The binder covered a patch of archaeal elongation factor 1-beta formed by several strands and their adjoining loops. Methionine, isoleucine and phenylalanine side chains gave this surface an oily character, with small residues and acidic groups alongside. All the structures and binding outcomes described here came from computation, and none was measured in an experiment.

The target sequence was: MAEVLLTLKIMPASADSDLEVISEGLKSIYSGRFNSVQKEPIGFGIVALKVGFVVTEEEGASERLEEEIKKIEGVGEVEVTASHRLI

The starting design, a 65-residue helical minibinder, was: QSRSEFIRLFLRIFRIFIRNGNKKSARKLLANFRRWLRENGISEDDPLVREVLEEVERLKDEAEQ

Predicted starting complex, target first:
Amino acid sequence: MAEVLLTLKIMPASADSDLEVISEGLKSIYSGRFNSVQKEPIGFGIVALKVGFVVTEEEGASERLEEEIKKIEGVGEVEVTASHRLI
Amino acid sequence: QSRSEFIRLFLRIFRIFIRNGNKKSARKLLANFRRWLRENGISEDDPLVREVLEEVERLKDEAEQ
Repeated sequence: MAEVLLTLKIMPASADSDLEVISEGLKSIYSGRFNSVQKEPIGFGIVALKVGFVVTEEEGASERLEEEIKKIEGVGEVEVTASHRLI
Repeated sequence: QSRSEFIRLFLRIFRIFIRNGNKKSARKLLANFRRWLRENGISEDDPLVREVLEEVERLKDEAEQ
């Protein structure tokens, strides 16, 4: 079964969201295999997270991952920005 | 191009904060945005800025219902 590397952008829910809490929550995600996290300052004192996850290529995989990430305290918005099939 | 993208990014963040009930963060963001406009010589009469600030007011009204 093929695997896909998903790149996601995570926007905090408030100016006070704790990026370390979010980052630790990402490592506990069940719906995919954590690959990477990188801080991406976006202006106004706000930092987004650029995150990589590997999922199995199957129906609903990205939706399940996004829903699980959205439940992490301090996450405001989750967006898949890229998808690359692994060989 | 980067100015326009930054102005639209402000609105995206503002919307996230206010719809998550984080009004204090949203107000602080708006104050910082207005400061940023002044520091960069951008008038609040700029067509894109005006459009964005009108949406800010709509979002504030929506949040008070």

The binder's first helix laid F6, L9, F10, I13, I16 and F17 across the patch, while R12 paired with the target's E77 and E79. Its second helix added L29 and F33 against the target's F44. Each candidate was made from the incumbent, the best design up to that point, and compared with it. Its substitutions were carried forward only if it became the new incumbent.

Relative to the starting design, F10D with F33Y was predicted to make the interaction with the target much weaker. Both binder phenylalanines, one on each interface helix, had rested against the target's F44, and without them the binder could not be placed reliably. Aspartate is costly to strip of water, so F10D was the likelier cause, although the new tyrosine hydroxyl may also have fitted poorly.

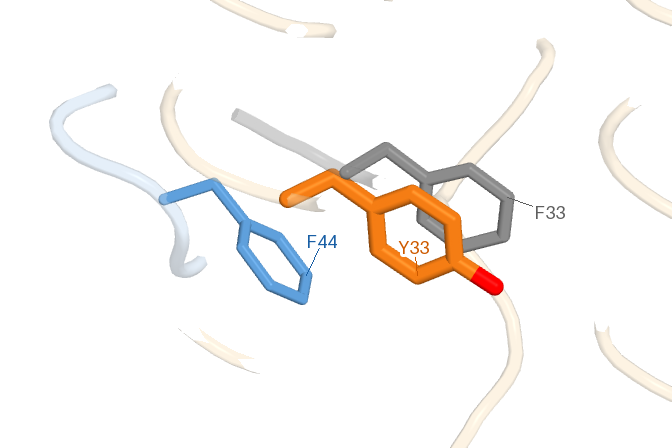
F33Y is shown beside the target's F44, with the old side chain in gray, the new one in orange and target residues in blue. Here and below, any dashes link polar atoms that lie close in one sampled model; only those that persist from model to model count as bonds in the text.

Carrying I16Q and F17I, the modelled complex appeared far less stable than the incumbent's. In the first helix, I16 had lain against the target's M11, G76 and E77, and F17 had covered its A13, S14, A15 and I46. The candidate had no dependable binding position. A polar amide and a smaller, branched side chain probably made a poor substitute for that broad nonpolar face.

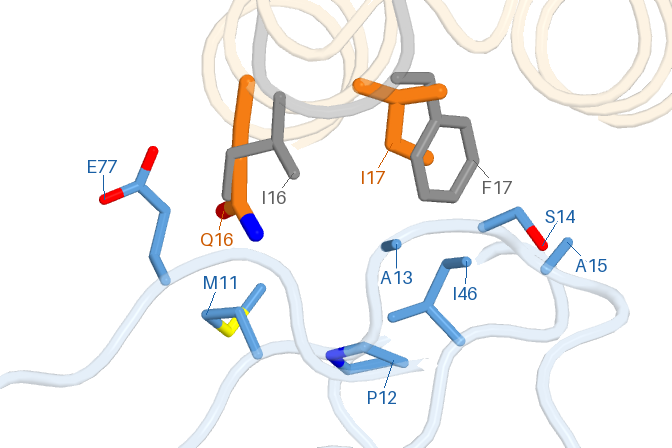
I16Q and F17I are shown with the target's M11, P12, A13, S14, A15, I46 and E77.

With L9K and F17R, the binder was expected to bind the target much less readily. L9, in the first helix, had touched the target's I42, so both substitutions put positive charges where hydrocarbon had met the target. No clear arrangement of the complex emerged, plausibly because burying a charge without a partner is expensive.

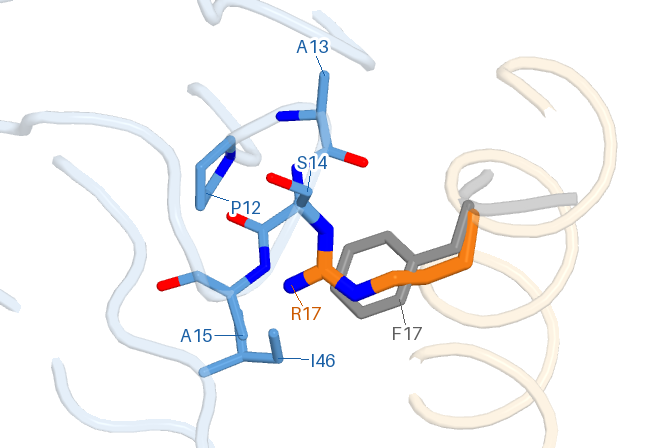
F17R is shown with the target's P12, A13, S14, A15 and I46.

In the candidate with F17A and L29I, the predicted interaction was greatly weakened, and the binder's placement was again uncertain. Alanine removed the ring that had spanned the target's A13 to A15 loop and I46, while isoleucine reshaped a second-helix contact with the target's F44. Neither added polarity, which suggested that size and shape mattered as well as oiliness.

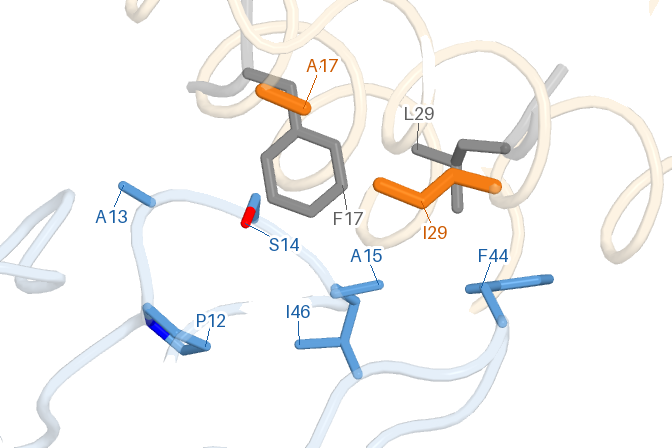
F17A and L29I are shown with the target's P12, A13, S14, A15, F44 and I46.

The I16E and F33H candidate was predicted to be far less able to bind the target. No trustworthy model of the complex remained, but the earlier contacts suggested why. Glutamate at binder position 16 would have approached the target's M11 and the like-charged E77, and histidine offered the target's F44 a smaller, more polar ring.

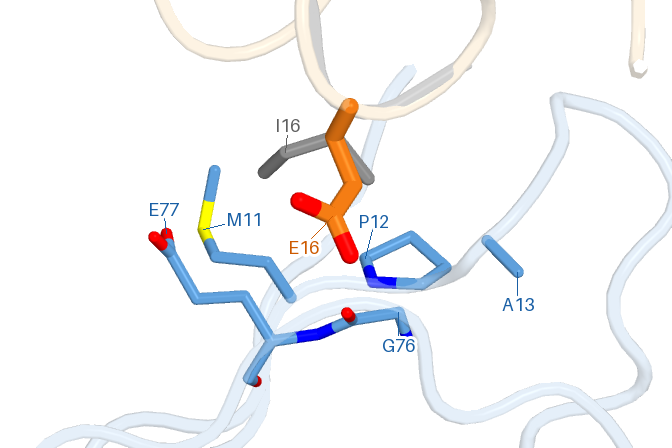
I16E is shown, with the candidate laid onto the earlier design's pose, near the target's M11, P12, A13, G76 and E77.

Compared with the incumbent, I13L with K28R made the computed interaction stronger. Leucine kept isoleucine's contacts with the target's M11, I42 and I46, and nearby binder L9 now reached the target's F44 too. In the second helix, K28 had found no lasting partner, whereas arginine formed a salt bridge with the target's D16. Either a snugger nonpolar fit or the new charge pair could have accounted for the gain. This candidate became the incumbent.

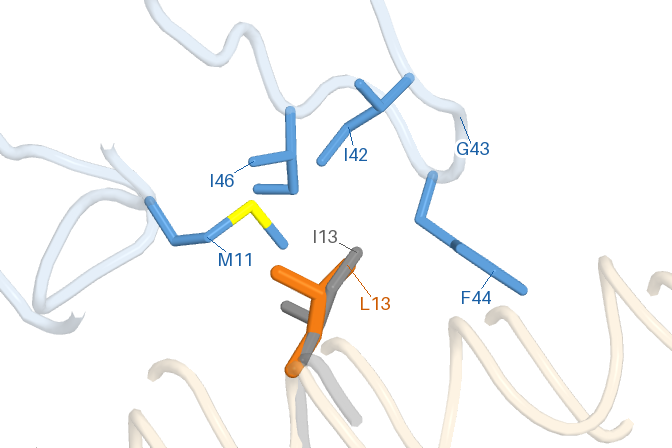
I13L is shown with the target's M11, I42, G43, F44 and I46.

With L29R and N32Y in the second helix, the predicted complex appeared about as stable as the incumbent's. Arginine kept leucine's contact with the target's F44, added one with its I46 and hydrogen-bonded to the F44 backbone. Tyrosine settled against F44, which asparagine had only grazed. Arginine's long hydrocarbon stem may have stood in for leucine, but the extra contacts brought no net benefit, and the incumbent stayed.

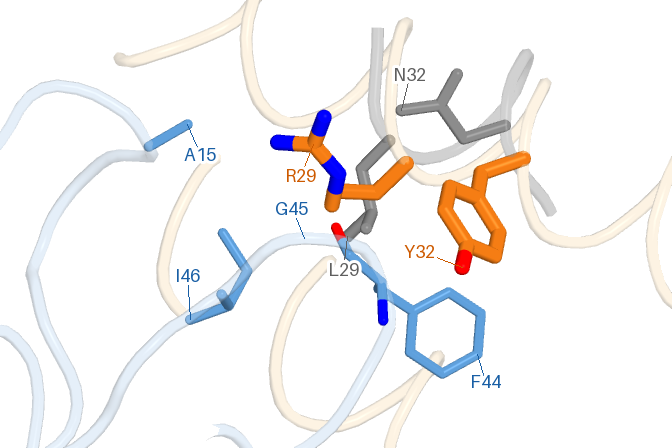
L29R and N32Y are shown with the target's A15, F44, G45 and I46.

Given F6L and L13F, the binder was predicted to bind less readily. F6 had rested on the target's G43 and F44, but leucine only skimmed its I42 and F44. Phenylalanine at binder position 13 kept the old contacts and added the target's P12. Around it, binder L9 lost the target's F44, while R12, L29 and N32 gained contacts with the target's M11, I46 and F44 backbone, respectively. The bulkier ring may have shifted the helices into a poorer fit.

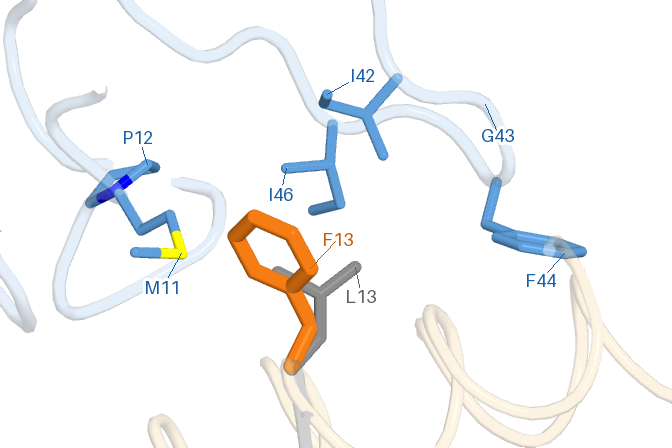
L13F is shown with the target's M11, P12, I42, G43, F44 and I46.

In the F6M and N22A candidate, the modelled interaction was strengthened. Methionine stayed against the target's F44 but gave up G43. Alanine, in the loop between the interface helices, still touched the target's S14 but lost asparagine's hydrogen bond to the A13 backbone. Meanwhile, binder W36 came against the target's F44, and N32 hydrogen-bonded to that residue's backbone. The second helix may have seated more closely, though neither substitution could be credited alone. Both passed into the new incumbent.

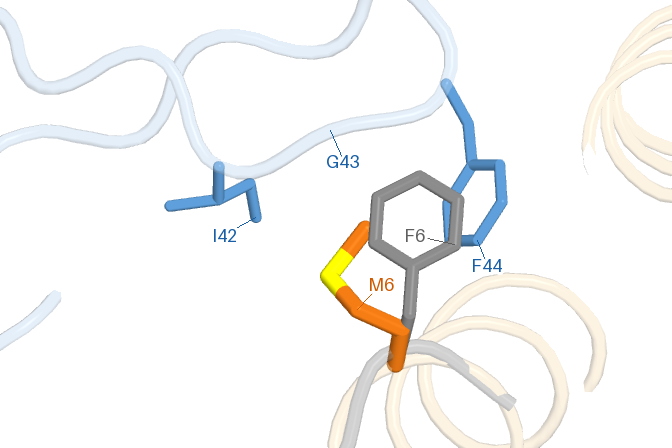
F6M is shown with the target's I42, G43 and F44.

L13N with N20I was expected to leave the binder much less able to bind. L13 had sat among the target's M11, I42 and I46, and N20, at the end of the first helix, had touched its A13. The candidate could not be positioned with any certainty. An amide stranded among nonpolar side chains was the more probable explanation.

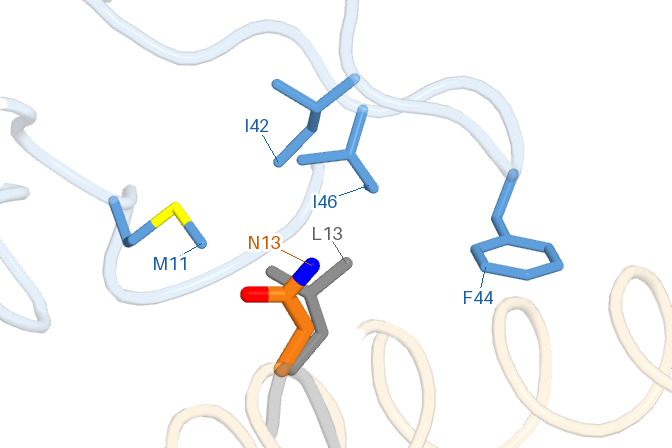
L13N is shown, with the candidate laid onto the earlier design's pose, near the target's M11, I42, F44 and I46.

Relative to the incumbent, F33W with W36V made the predicted interaction much weaker. Both second-helix positions still touched the target's F44, so the contacts did not explain the size of the loss. Enlarging one side chain and shrinking the other might have spoiled the fit around that ring or between the binder's own helices.

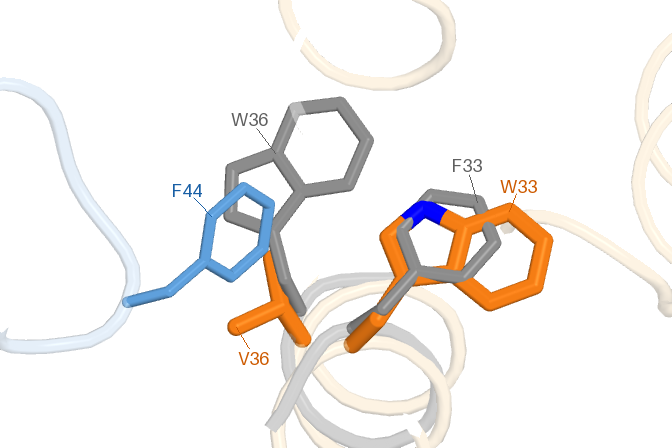
F33W and W36V are shown with the target's F44.

Carrying S4P and R8L, the computed complex appeared about as stable as the incumbent's. Neither first-helix position engaged the target consistently, before or after. Proline usually disrupts a helix, but it is often tolerated in the first turn, which may have applied here.

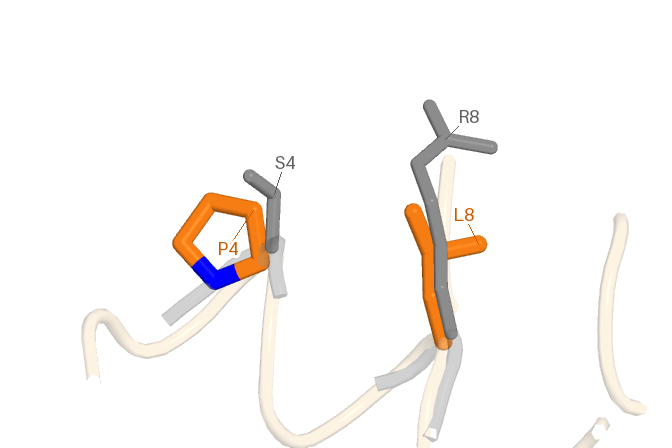
S4P and R8L are shown, with no target residue close enough to be drawn.

With K24R and E54G, the binder was predicted to bind much as before. These positions, in the second and third helices, had no regular contact with the target in either design. Arginine conserved the charge, and any cost of glycine's flexibility did not show in the outcome.

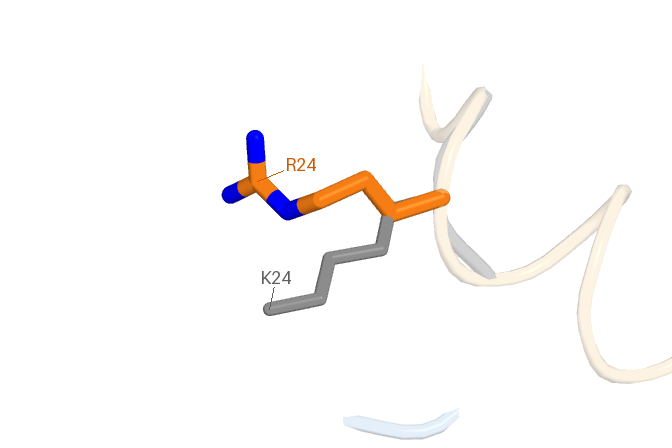
K24R is shown, with no target residue near enough to appear.

In the candidate with L11G and R35A, the predicted interaction was essentially preserved. Both positions lay on the interface helices, yet neither held on to the target before or after. Binder N32 lost its hydrogen bond to the backbone of the target's F44, which suggested that this bond was dispensable.

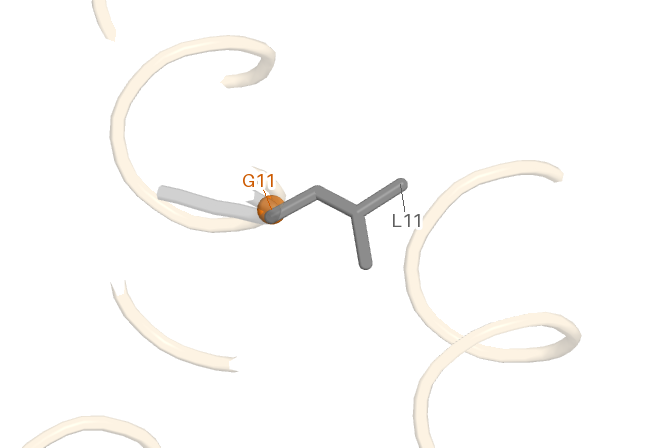
L11G is shown, with no target residue within drawing range.

L13R with I16F was expected to leave the binder far less able to bind, and no reliable complex could be modelled. Both original residues had touched the target's M11. Arginine would have brought a charge among the target's M11, I42 and I46, while phenylalanine may have been too bulky for the space beside its G76 and E77.

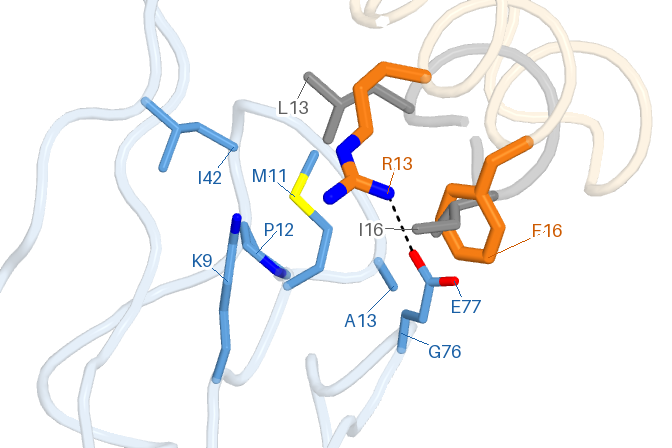
I16F and L13R are shown with the target's K9, M11, P12, A13, I42, G76 and E77.

Against the incumbent, L13M with F33L made the modelled interaction weaker. Methionine retained the target's M11 and I42 but no longer reached its I46, and binder L9 lost the target's F44. Leucine at position 33 still touched F44, though without an aromatic face. Keeping both positions nonpolar may have limited the damage, but apparently did not reproduce the fit.

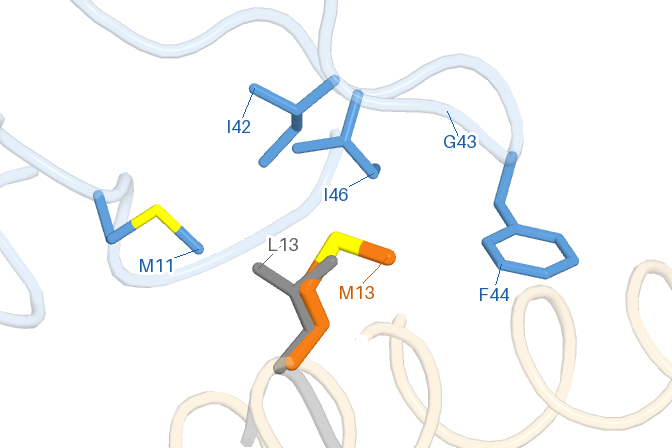
L13M is shown with the target's M11, I42, G43, F44 and I46.

Carrying R12H and N20H, the predicted complex appeared about as stable as the incumbent's. Binder position 12 traded its salt bridges with the target's E77 and E79 for a hydrogen bond to E77. At position 20, histidine kept the target's A13 and also met its G76, hydrogen-bonding to the backbone there. The gain may have offset the loss, or neither mattered much. The incumbent was retained.

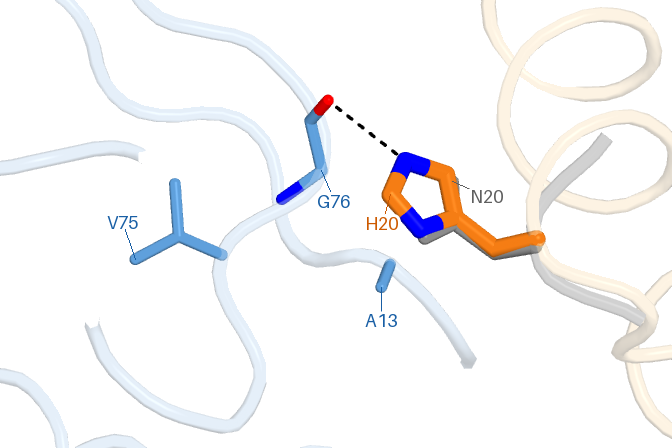
N20H is shown with the target's A13, V75 and G76.

With R12K and F17P, the binder was predicted to bind much less readily. Lysine did not maintain arginine's salt bridges, and proline only brushed the target's A13, where phenylalanine had covered A13, S14 and I46. Binder A22 and S25 also lost their packing against the target's S14 and A15, although L29 gained its I46. Since the previous candidate had managed without those salt bridges, proline was the likelier cause, removing the ring and probably distorting the helix.

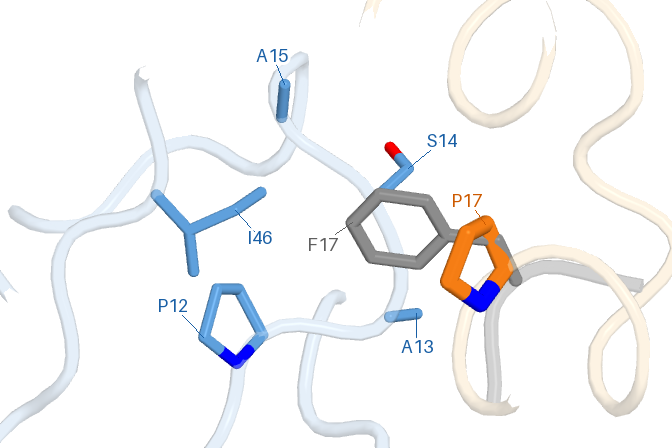
F17P is shown with the target's P12, A13, S14, A15 and I46.

The best design overall carried F6M, I13L, N22A and K28R. It was predicted to bind far better than the starting design, with a confidently modelled interface.

Its sequence was: QSRSEMIRLFLRLFRIFIRNGAKKSARRLLANFRRWLRENGISEDDPLVREVLEEVERLKDEAEQ

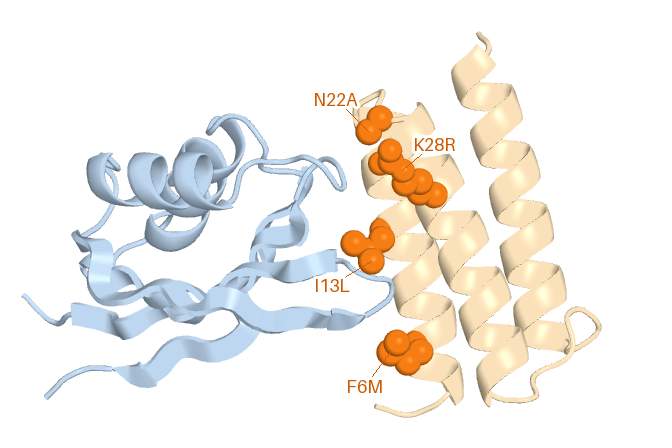
The whole final complex is shown with the target in pale blue, the binder in pale orange and the side chains that differ from the start as orange spheres.

The predictions favored a closely fitted nonpolar face, although paired substitutions left each position's preference an inference. Against the target's M11, I42 and I46, they favored leucine at binder position 13, flanked by L9 and I16, with phenylalanine at 17 covering the target's A13 and S14. Around the target's F44, they favored methionine at 6, the aromatic F10, F33 and W36, and a hydrocarbon stretch at 29. At the rim, the best design had arginines at 12 and 28 facing the target's acidic E77, E79 and D16, though histidine at 12 was tolerated alongside H20. It also had a small alanine at 22, and S25 hydrogen-bonded to the target's A15 backbone.

What the predictions disfavored was charge or polarity at binder positions 9, 10, 13 and 16, extra bulk at 13 or 16, and replacement of F17 or F33. Substitutions away from the contact surface made little difference to predicted binding.